Scientist: How does a nanobody grip a surface where greasy side chains lie among histidines and charged groups? The target is a cupin type-2 domain-containing protein from Bacteroidota.

Its sequence: MMKATKLVSIEQGKTVIIPGMTGDWKRLIKPEDTEGREAMGVGFLSQGDERGWHTHPENEDEVLYIISGKALVEWKDKDGKVCKAEAPAGTSIYTPDRMENNISNPYPETMHCAFFIRLNDHK

The starting nanobody: QVQLVESGGGLVQAGGSLRLSCAASGIISRMNSLAWYRQDPGKQRALVARINSAGSTDYDDSVKGRFTISRDNAKNTVHLQMNSLKPEDTAVYYCNALSLLLEEVYWGQGTQVTVSS

Backbone model:
């Protein structure tokens, strides 16, 4: 299929439905748009919503950007201990492959974020 | 598209063992998680066991110590070793895989496990 510039608004996004994942998540740029290398979307998390604990496989990582509100970021260190950090608006979050992590909103204000998942083919 | 096909279900007496297998048509090393779910009549599917891409496992409390999930990336298979089976373990068991990059949740067709008292 011929590559072309593609514009997708939030209203045109595909709703994401995955077990354990709460909140309103939409995929805007899909893997088929990028030959399976990348995907991009947004999330709107009300109080109590979460991405859910997950781990990306080898060579797959994710970046999130907090547009408004704030998020609780959790990850496990080398010893399996849960680490936490607050991520207010303007914060970027890098999630490397094979690391357990979660992003959630325990706060009253709705959190709005963008996410980008990438398969890195280079070794 | 990844297709998942379960096998190894059947009828077994309480206290016995079964080993469920799930054959995948695609590369399971690309999945964020692989899991087994069970479904009772009239209920939603419930997580039994999960293994993530880092090898960490998670089990429902009712099966801890009795069931073991494992994966073989070279053969693209996922297994559930079910020991010390109880009548309460009777259900349809489903293989499940998740890819966050592809935004795909894959399910098998299910395999029946029946444990008689």
């Amino acid at each position: 299929m011929m590559k072309a510039t593609k514009l997708v608004s939030i209203e045109q996004g595909k709703t994401v439905i995955i077990p354990g994942m709460t909140g309103d998540w939409k995929r805007l740029i899909k893997p088929e748009d990028t030959e399976g290398r990348e995907a991009m979307g947004v999330g709107f998390l009300s109080q109590g919503d979460e991405r859910g604990w997950h781990t990306h496989p080898e060579n797959e990582d994710e970046v999130l950007y907090i547009i408004s509100g704030k998020a609780l970021v959790e990850w496990k260190d080398k010893d399996g201990k849960v680490c936490k950090a607050e991520a207010p608006a303007g914060t970027s979050i890098y999630t490397p492959d094979r690391m357990e992590n979660n992003i959630s909103n325990p706060y009253p204000e709705t959190m709005h974020c963008a996410f980008f998942i990438r398969l890195n083919d280079h070794k | 598209q990844v297709q998942l096909v379960e096998s190894g279900g059947g009828l077994v007496q309480a206290g016995g063992s079964l080993r469920l297998s799930c054959a995948a048509s695609g590369i399971i090393s690309r999945m964020n998680s692989l899991a087994w779910y069970r479904q009772d009549p009239g209920k939603q599917r419930a997580l039994v066991a999960r293994i993530n891409s880092a090898g960490s496992t998670d089990y429902d409390d009712s099966v801890k110590g009795r069931f073991t999930i494992s994966r073989d990336n070279a053969k693209n298979t996922v297994h559930l070793q079910m020991n010390s089976l109880k009548p309460e373990d009777t259900a349809v068991y489903y293989c499940n895989a998740l890819s966050l990059l592809l935004e795909e949740v894959y399910w098998g067709q299910g395999t029946q496990v029946t444990v008689s008292s």

Colleague: Every structure and outcome here is computed, with nothing measured in a lab. Numbering is sequential along each chain, not by an antibody scheme.

Scientist: Binder M31 grazes target P57, L98 rests on target I18, and E103 on target K14 and V16. If I introduce M31S, L98W and E103I, does binding go down?

Colleague: Yes, predicted binding drops. This candidate has no reliable placement, so contacts cannot say why.

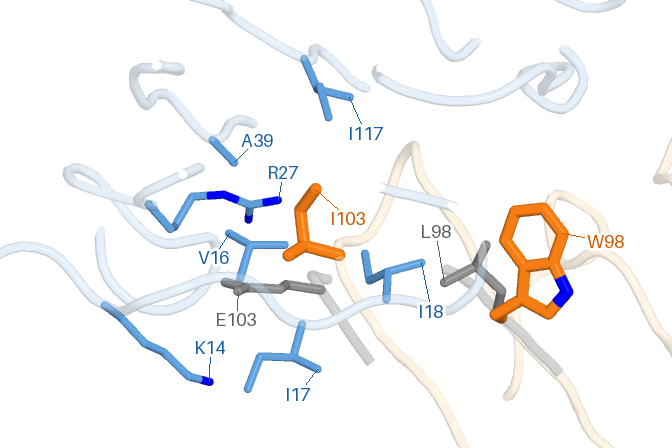
E103I and L98W laid onto the earlier pose near target K14, V16 and I18, with old side chains gray, new ones orange and target residues blue. Throughout, dashed lines are the polar contacts of just the one model drawn; a bond that most other predictions lack is treated as absent in the text.

Scientist: Binder L101 touches target E38 and I117, its backbone hydrogen-bonding to target R27, while L102 meets target P31. Would L101D with L102Y disrupt binding?

Colleague: Yes, severely, in the prediction. No dependable pose emerges, but aspartate may be repelled by target E38.

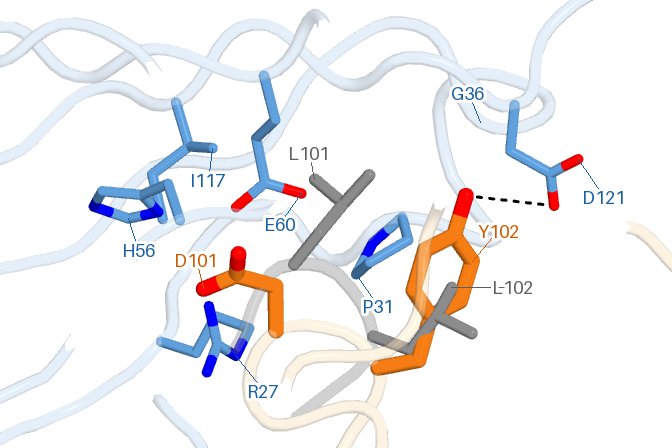
L101D and L102Y near target R27, P31 and I117.

Scientist: Binder R30 leans on target L119. Tighter or looser after R30Q, with L101Y and L102T replacing those same leucines?

Colleague: Much looser, as modelled. The pose is too uncertain to blame one substitution.

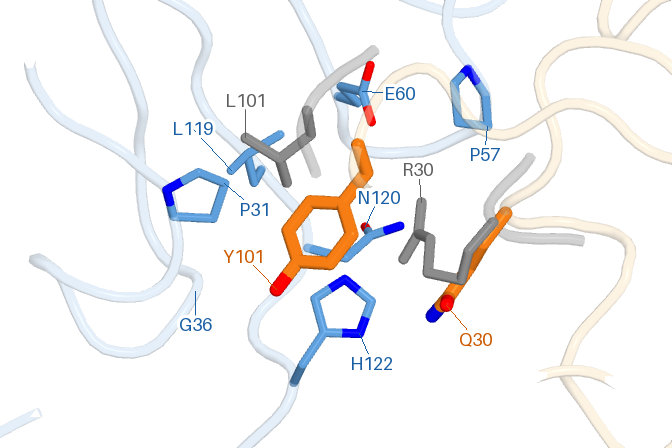
L101Y and R30Q near target P31, E60 and L119.

Scientist: Binder S29 skims target P57. What is expected of S29A with L101D?

Colleague: Likely greatly impaired, with no trustworthy pose. Both aspartate candidates fare badly, suggesting that position 101 dislikes negative charge.

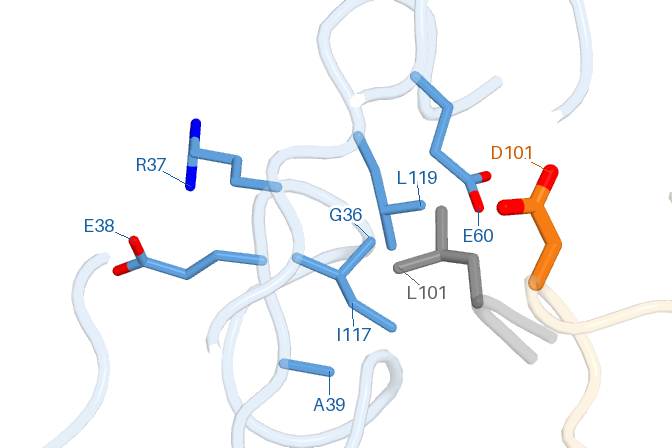
L101D near target E38, E60 and I117.

Scientist: Binder S53 hydrogen-bonds to the target backbone at T55 and H56, and S56 brushes target E100. With S53N, S56R and L101T, does binding fall?

Colleague: Yes, it is predicted to fall. Without a settled pose the cause is unclear, and the start remains the working design.

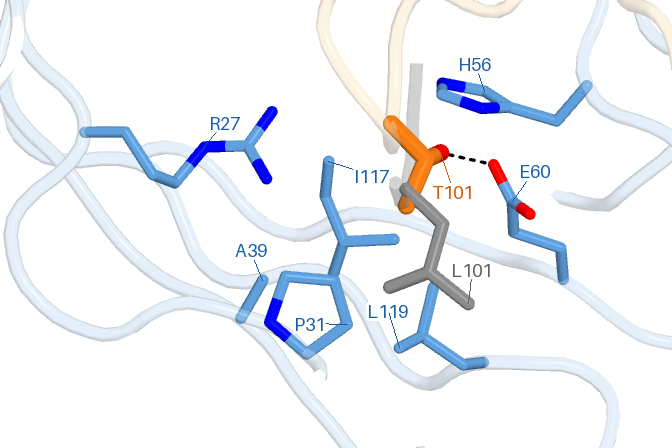
L101T near target R27, I117 and L119.

Scientist: Would E103A, shortening the side chain against target K14 and V16, disrupt binding?

Colleague: No, it enhances predicted binding and enters the working design. Alanine keeps only the V16 contact, and perhaps suits that nonpolar neighbour better than a carboxylate that prefers water.

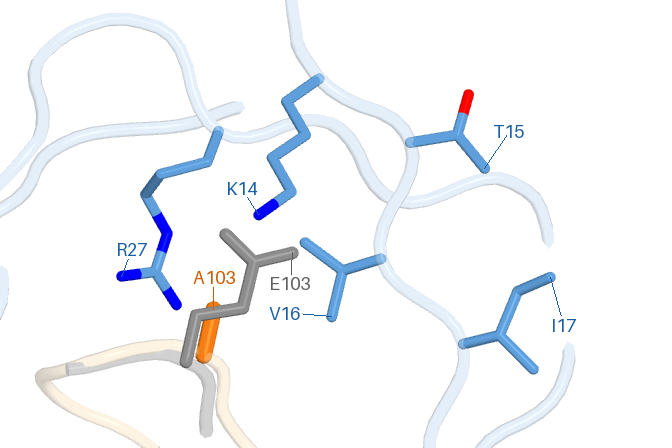
E103A near target K14 and V16.

Scientist: Binder N52 hydrogen-bonds to target T55 and E100, and L98 touches target I18. Tighter or looser after N52F and L98W?

Colleague: Tighter, by prediction, and both are kept. F52 lies against target W53, H54 and T55, while W98 spans target I18, P19, M21 and H54. Binder S53 and A54 gain hydrogen bonds to target T55. Broad rings probably bury more surface, though this candidate cannot divide the credit.

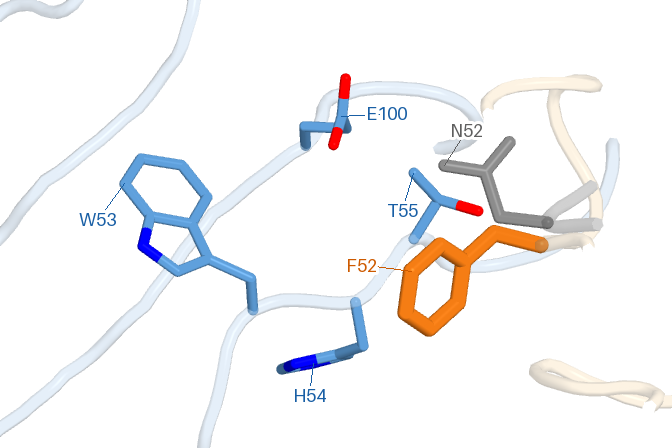
N52F near target W53, H54 and T55.

Scientist: Binder M31 now has no lasting target contact. What is the expected outcome of M31F?

Colleague: Likely comparable to the working design, so methionine stays. Phenylalanine finds no steady partner either.

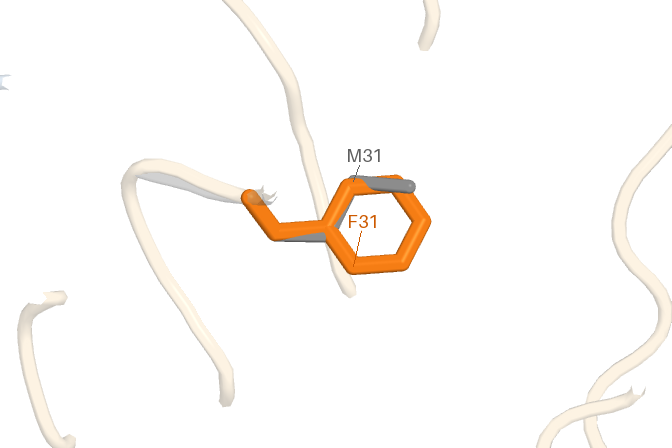
M31F, with no target residue close enough to draw.

Scientist: Suppose I introduce S29V beside target P57, F52G where the ring meets target W53 through T55, and L101S beside target E38 and I117. Does binding go down?

Colleague: Yes, computed binding drops. V29 still skims P57, G52 hardly reaches T55, and S101 touches target I117 and L119, keeping its backbone bond. Neighbouring hydrogen bonds are both gained and lost. Losing two sizeable nonpolar side chains is the likely cost.

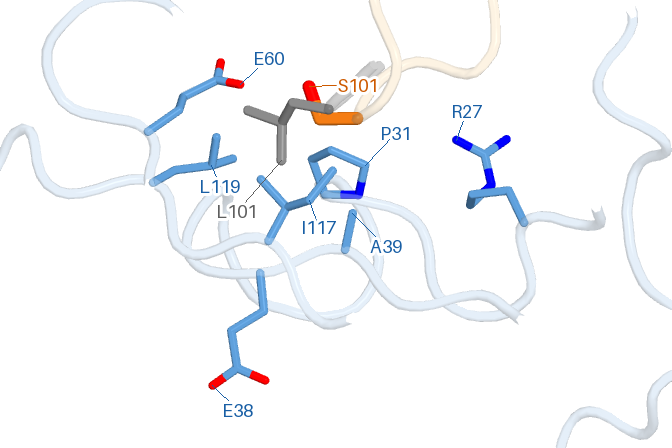
L101S near target R27, I117 and L119.

Scientist: Binder V105 rests on target I18 and P19, S53 bonds to target T55 and H56, and L101 still meets target E38 and I117. Would S53R, L101F and V105S disrupt binding?

Colleague: Yes, modelled binding suffers. F101 reaches more of the target, and binder R53 and R30 form salt bridges with target E58 and E60, respectively. But the hydrogen bonds from binder positions 53 and 54 vanish, and S105 loses target P19. Those losses may outweigh the gains.

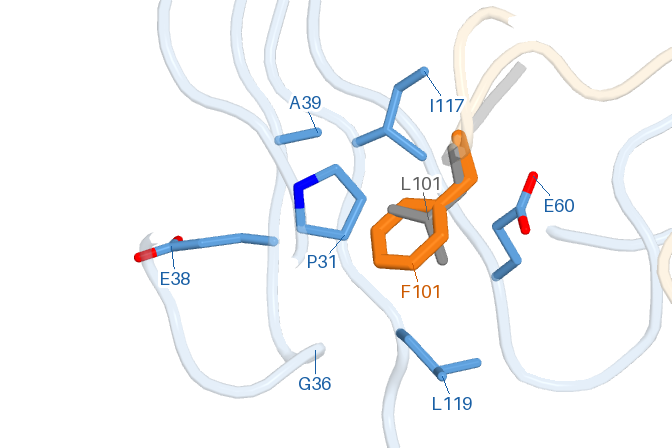
L101F near target P31, E38 and L119.

Scientist: Binder I28 makes no consistent contact. Tighter or looser after I28L?

Colleague: Neither, really, in the prediction. Leucine also stays off the target and is not adopted.

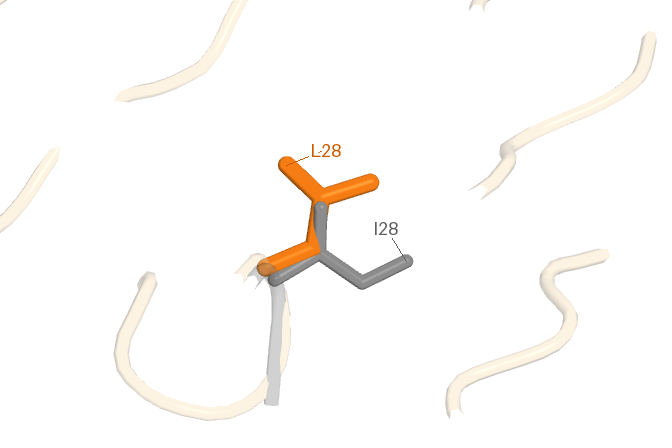
I28L, with no target residue within drawing range.

Scientist: Binder N96 only just reaches target P19. What should I expect from N96S?

Colleague: Likely impaired binding. Serine makes no stable contact, and binder W98 loses target M21, so the asparagine may help position the tryptophan.

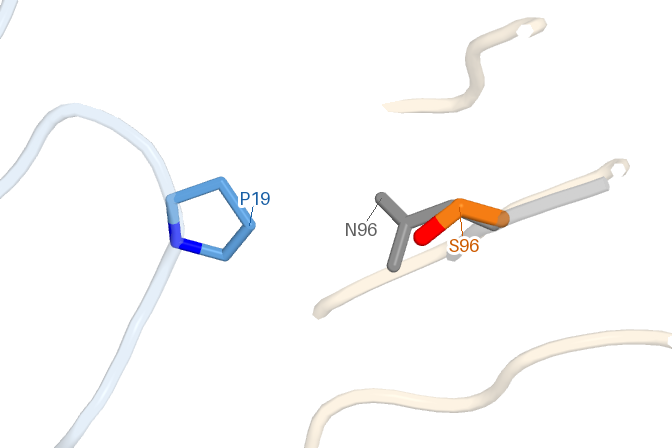
N96S near target P19.

Scientist: Binder A103 sits on target V16. If I restore glutamate with A103E, does binding decline?

Colleague: Yes, it is predicted to. Glutamate touches target V16 and R27 but forms no salt bridge, so partly burying its charge probably goes unrepaid.

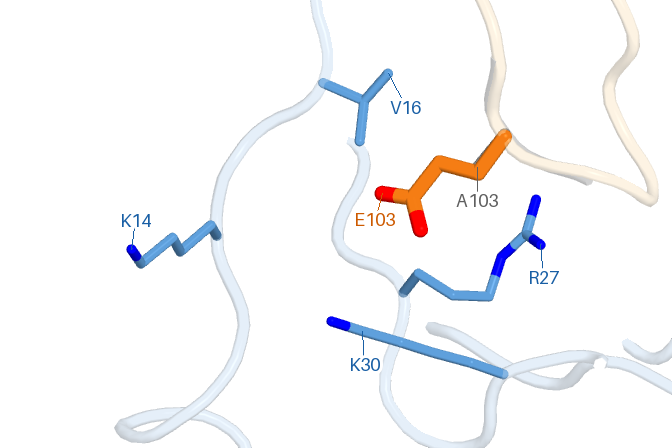
A103E near target V16 and R27.

Scientist: Binder N32 hydrogen-bonds to target H56 and the T55 backbone, and W98 covers target I18, P19, M21 and H54. Would N32D with W98L disrupt binding?

Colleague: Yes, computed binding weakens. D32 keeps the T55 bond but loses H56, L98 reaches only I18, and binder A54 lets go of T55. That fits a useful tryptophan, although the new charge may also matter.

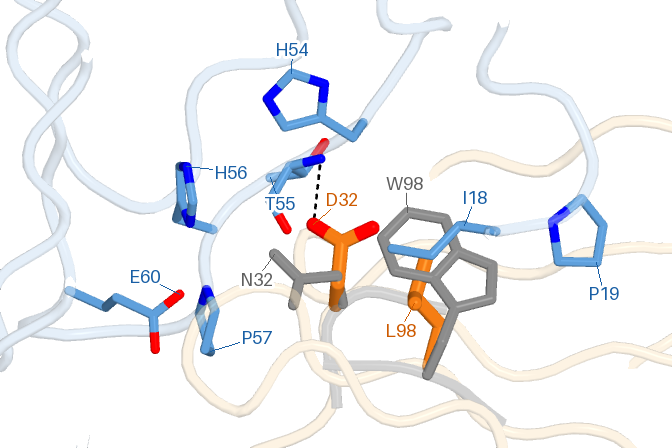
N32D and W98L near target I18, T55 and H56.

Scientist: Binder M31 is still unengaged, L101 touches target E38 and I117, and L102 target P31. Tighter or looser after M31F, L101F and L102Y?

Colleague: Tighter, as modelled, and all three join the working design. F101 keeps its backbone bond to target R27 and contacts target P31, G36 through A39, E60, I117 and L119. Y102 stays on P31 and F31 grazes target P57, while binder N32 and L100 lose target H56. Fuller packing by F101 is a plausible cause, this time with binder S53 and V105 intact, but no candidate isolates it.

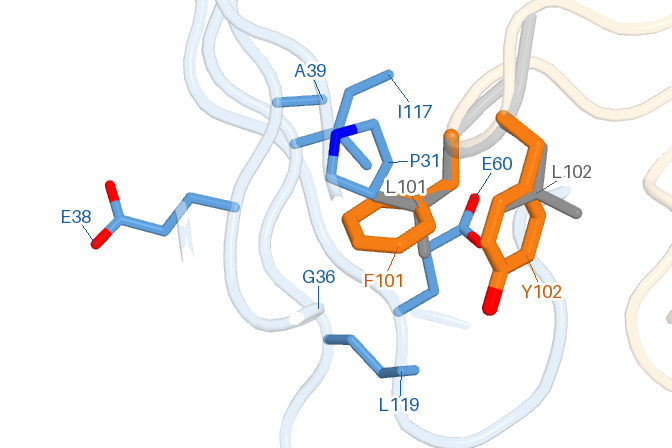
L101F and L102Y near target P31, E38 and I117.

Scientist: Binder L100 lies against target M21 and H54, and V105 against target I18 and P19. What is the expected effect of L100Q with V105F?

Colleague: Likely far weaker binding. Q100 hydrogen-bonds to target H54 and E62, and F105 keeps valine's partners, but binder W98 loses target P19 and M21. Burying an amide may be costly, or the new ring may crowd the tryptophan.

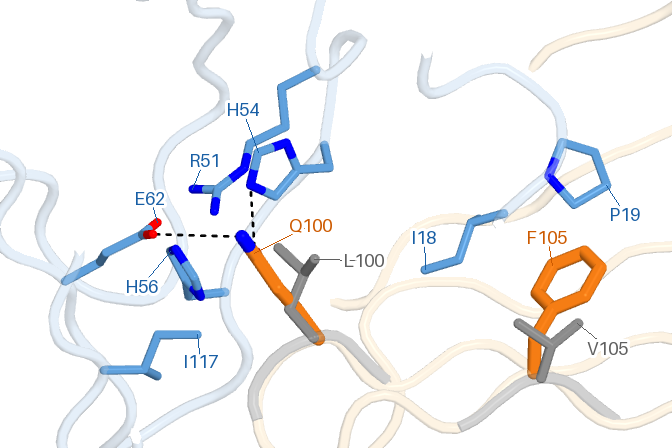
L100Q and V105F near target I18, P19, H54 and E62.

Scientist: Which design comes out best overall?

Colleague: The one carrying M31F, N52F, L98W, L101F, L102Y and E103A. It is predicted to bind far better than the start, with a confidently modelled interface.

Its sequence: QVQLVESGGGLVQAGGSLRLSCAASGIISRFNSLAWYRQDPGKQRALVARIFSAGSTDYDDSVKGRFTISRDNAKNTVHLQMNSLKPEDTAVYYCNAWSLFYAEVYWGQGTQVTVSS

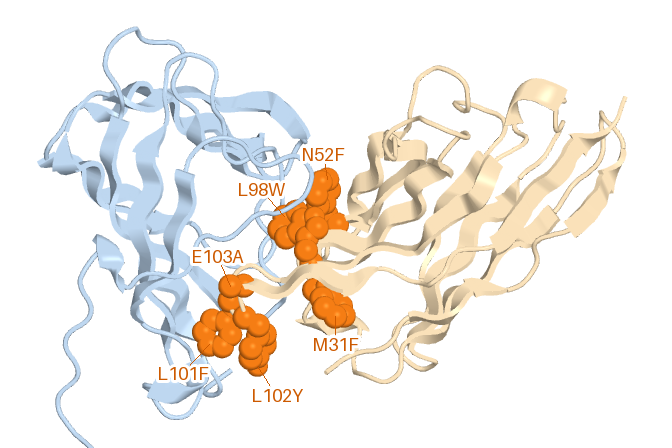
The whole final complex, target pale blue and binder pale orange, with side chains that differ from the start as orange spheres.

Scientist: So what does this target want from a binder?

Colleague: The predictions favor a largely nonpolar CDR3: tryptophan at 98 and valine at 105 over target I18 and P19, leucine at 100 against target M21 and H54, phenylalanine at 101 beside target I117 and L119, and a small alanine at 103. Tyrosine or leucine at 102 covers target P31, while the backbone at 100 and 101 holds target R27. In CDR2 they favor an aromatic ring at 52 and a serine at 53 bonding around target T55.

They also favor keeping binder N32 and N96, and avoiding acids at 101 or 103 and small polar residues at 101, though much of this rests on combined substitutions. New salt bridges or hydrogen bonds appear to be poor compensation when existing contacts are given up.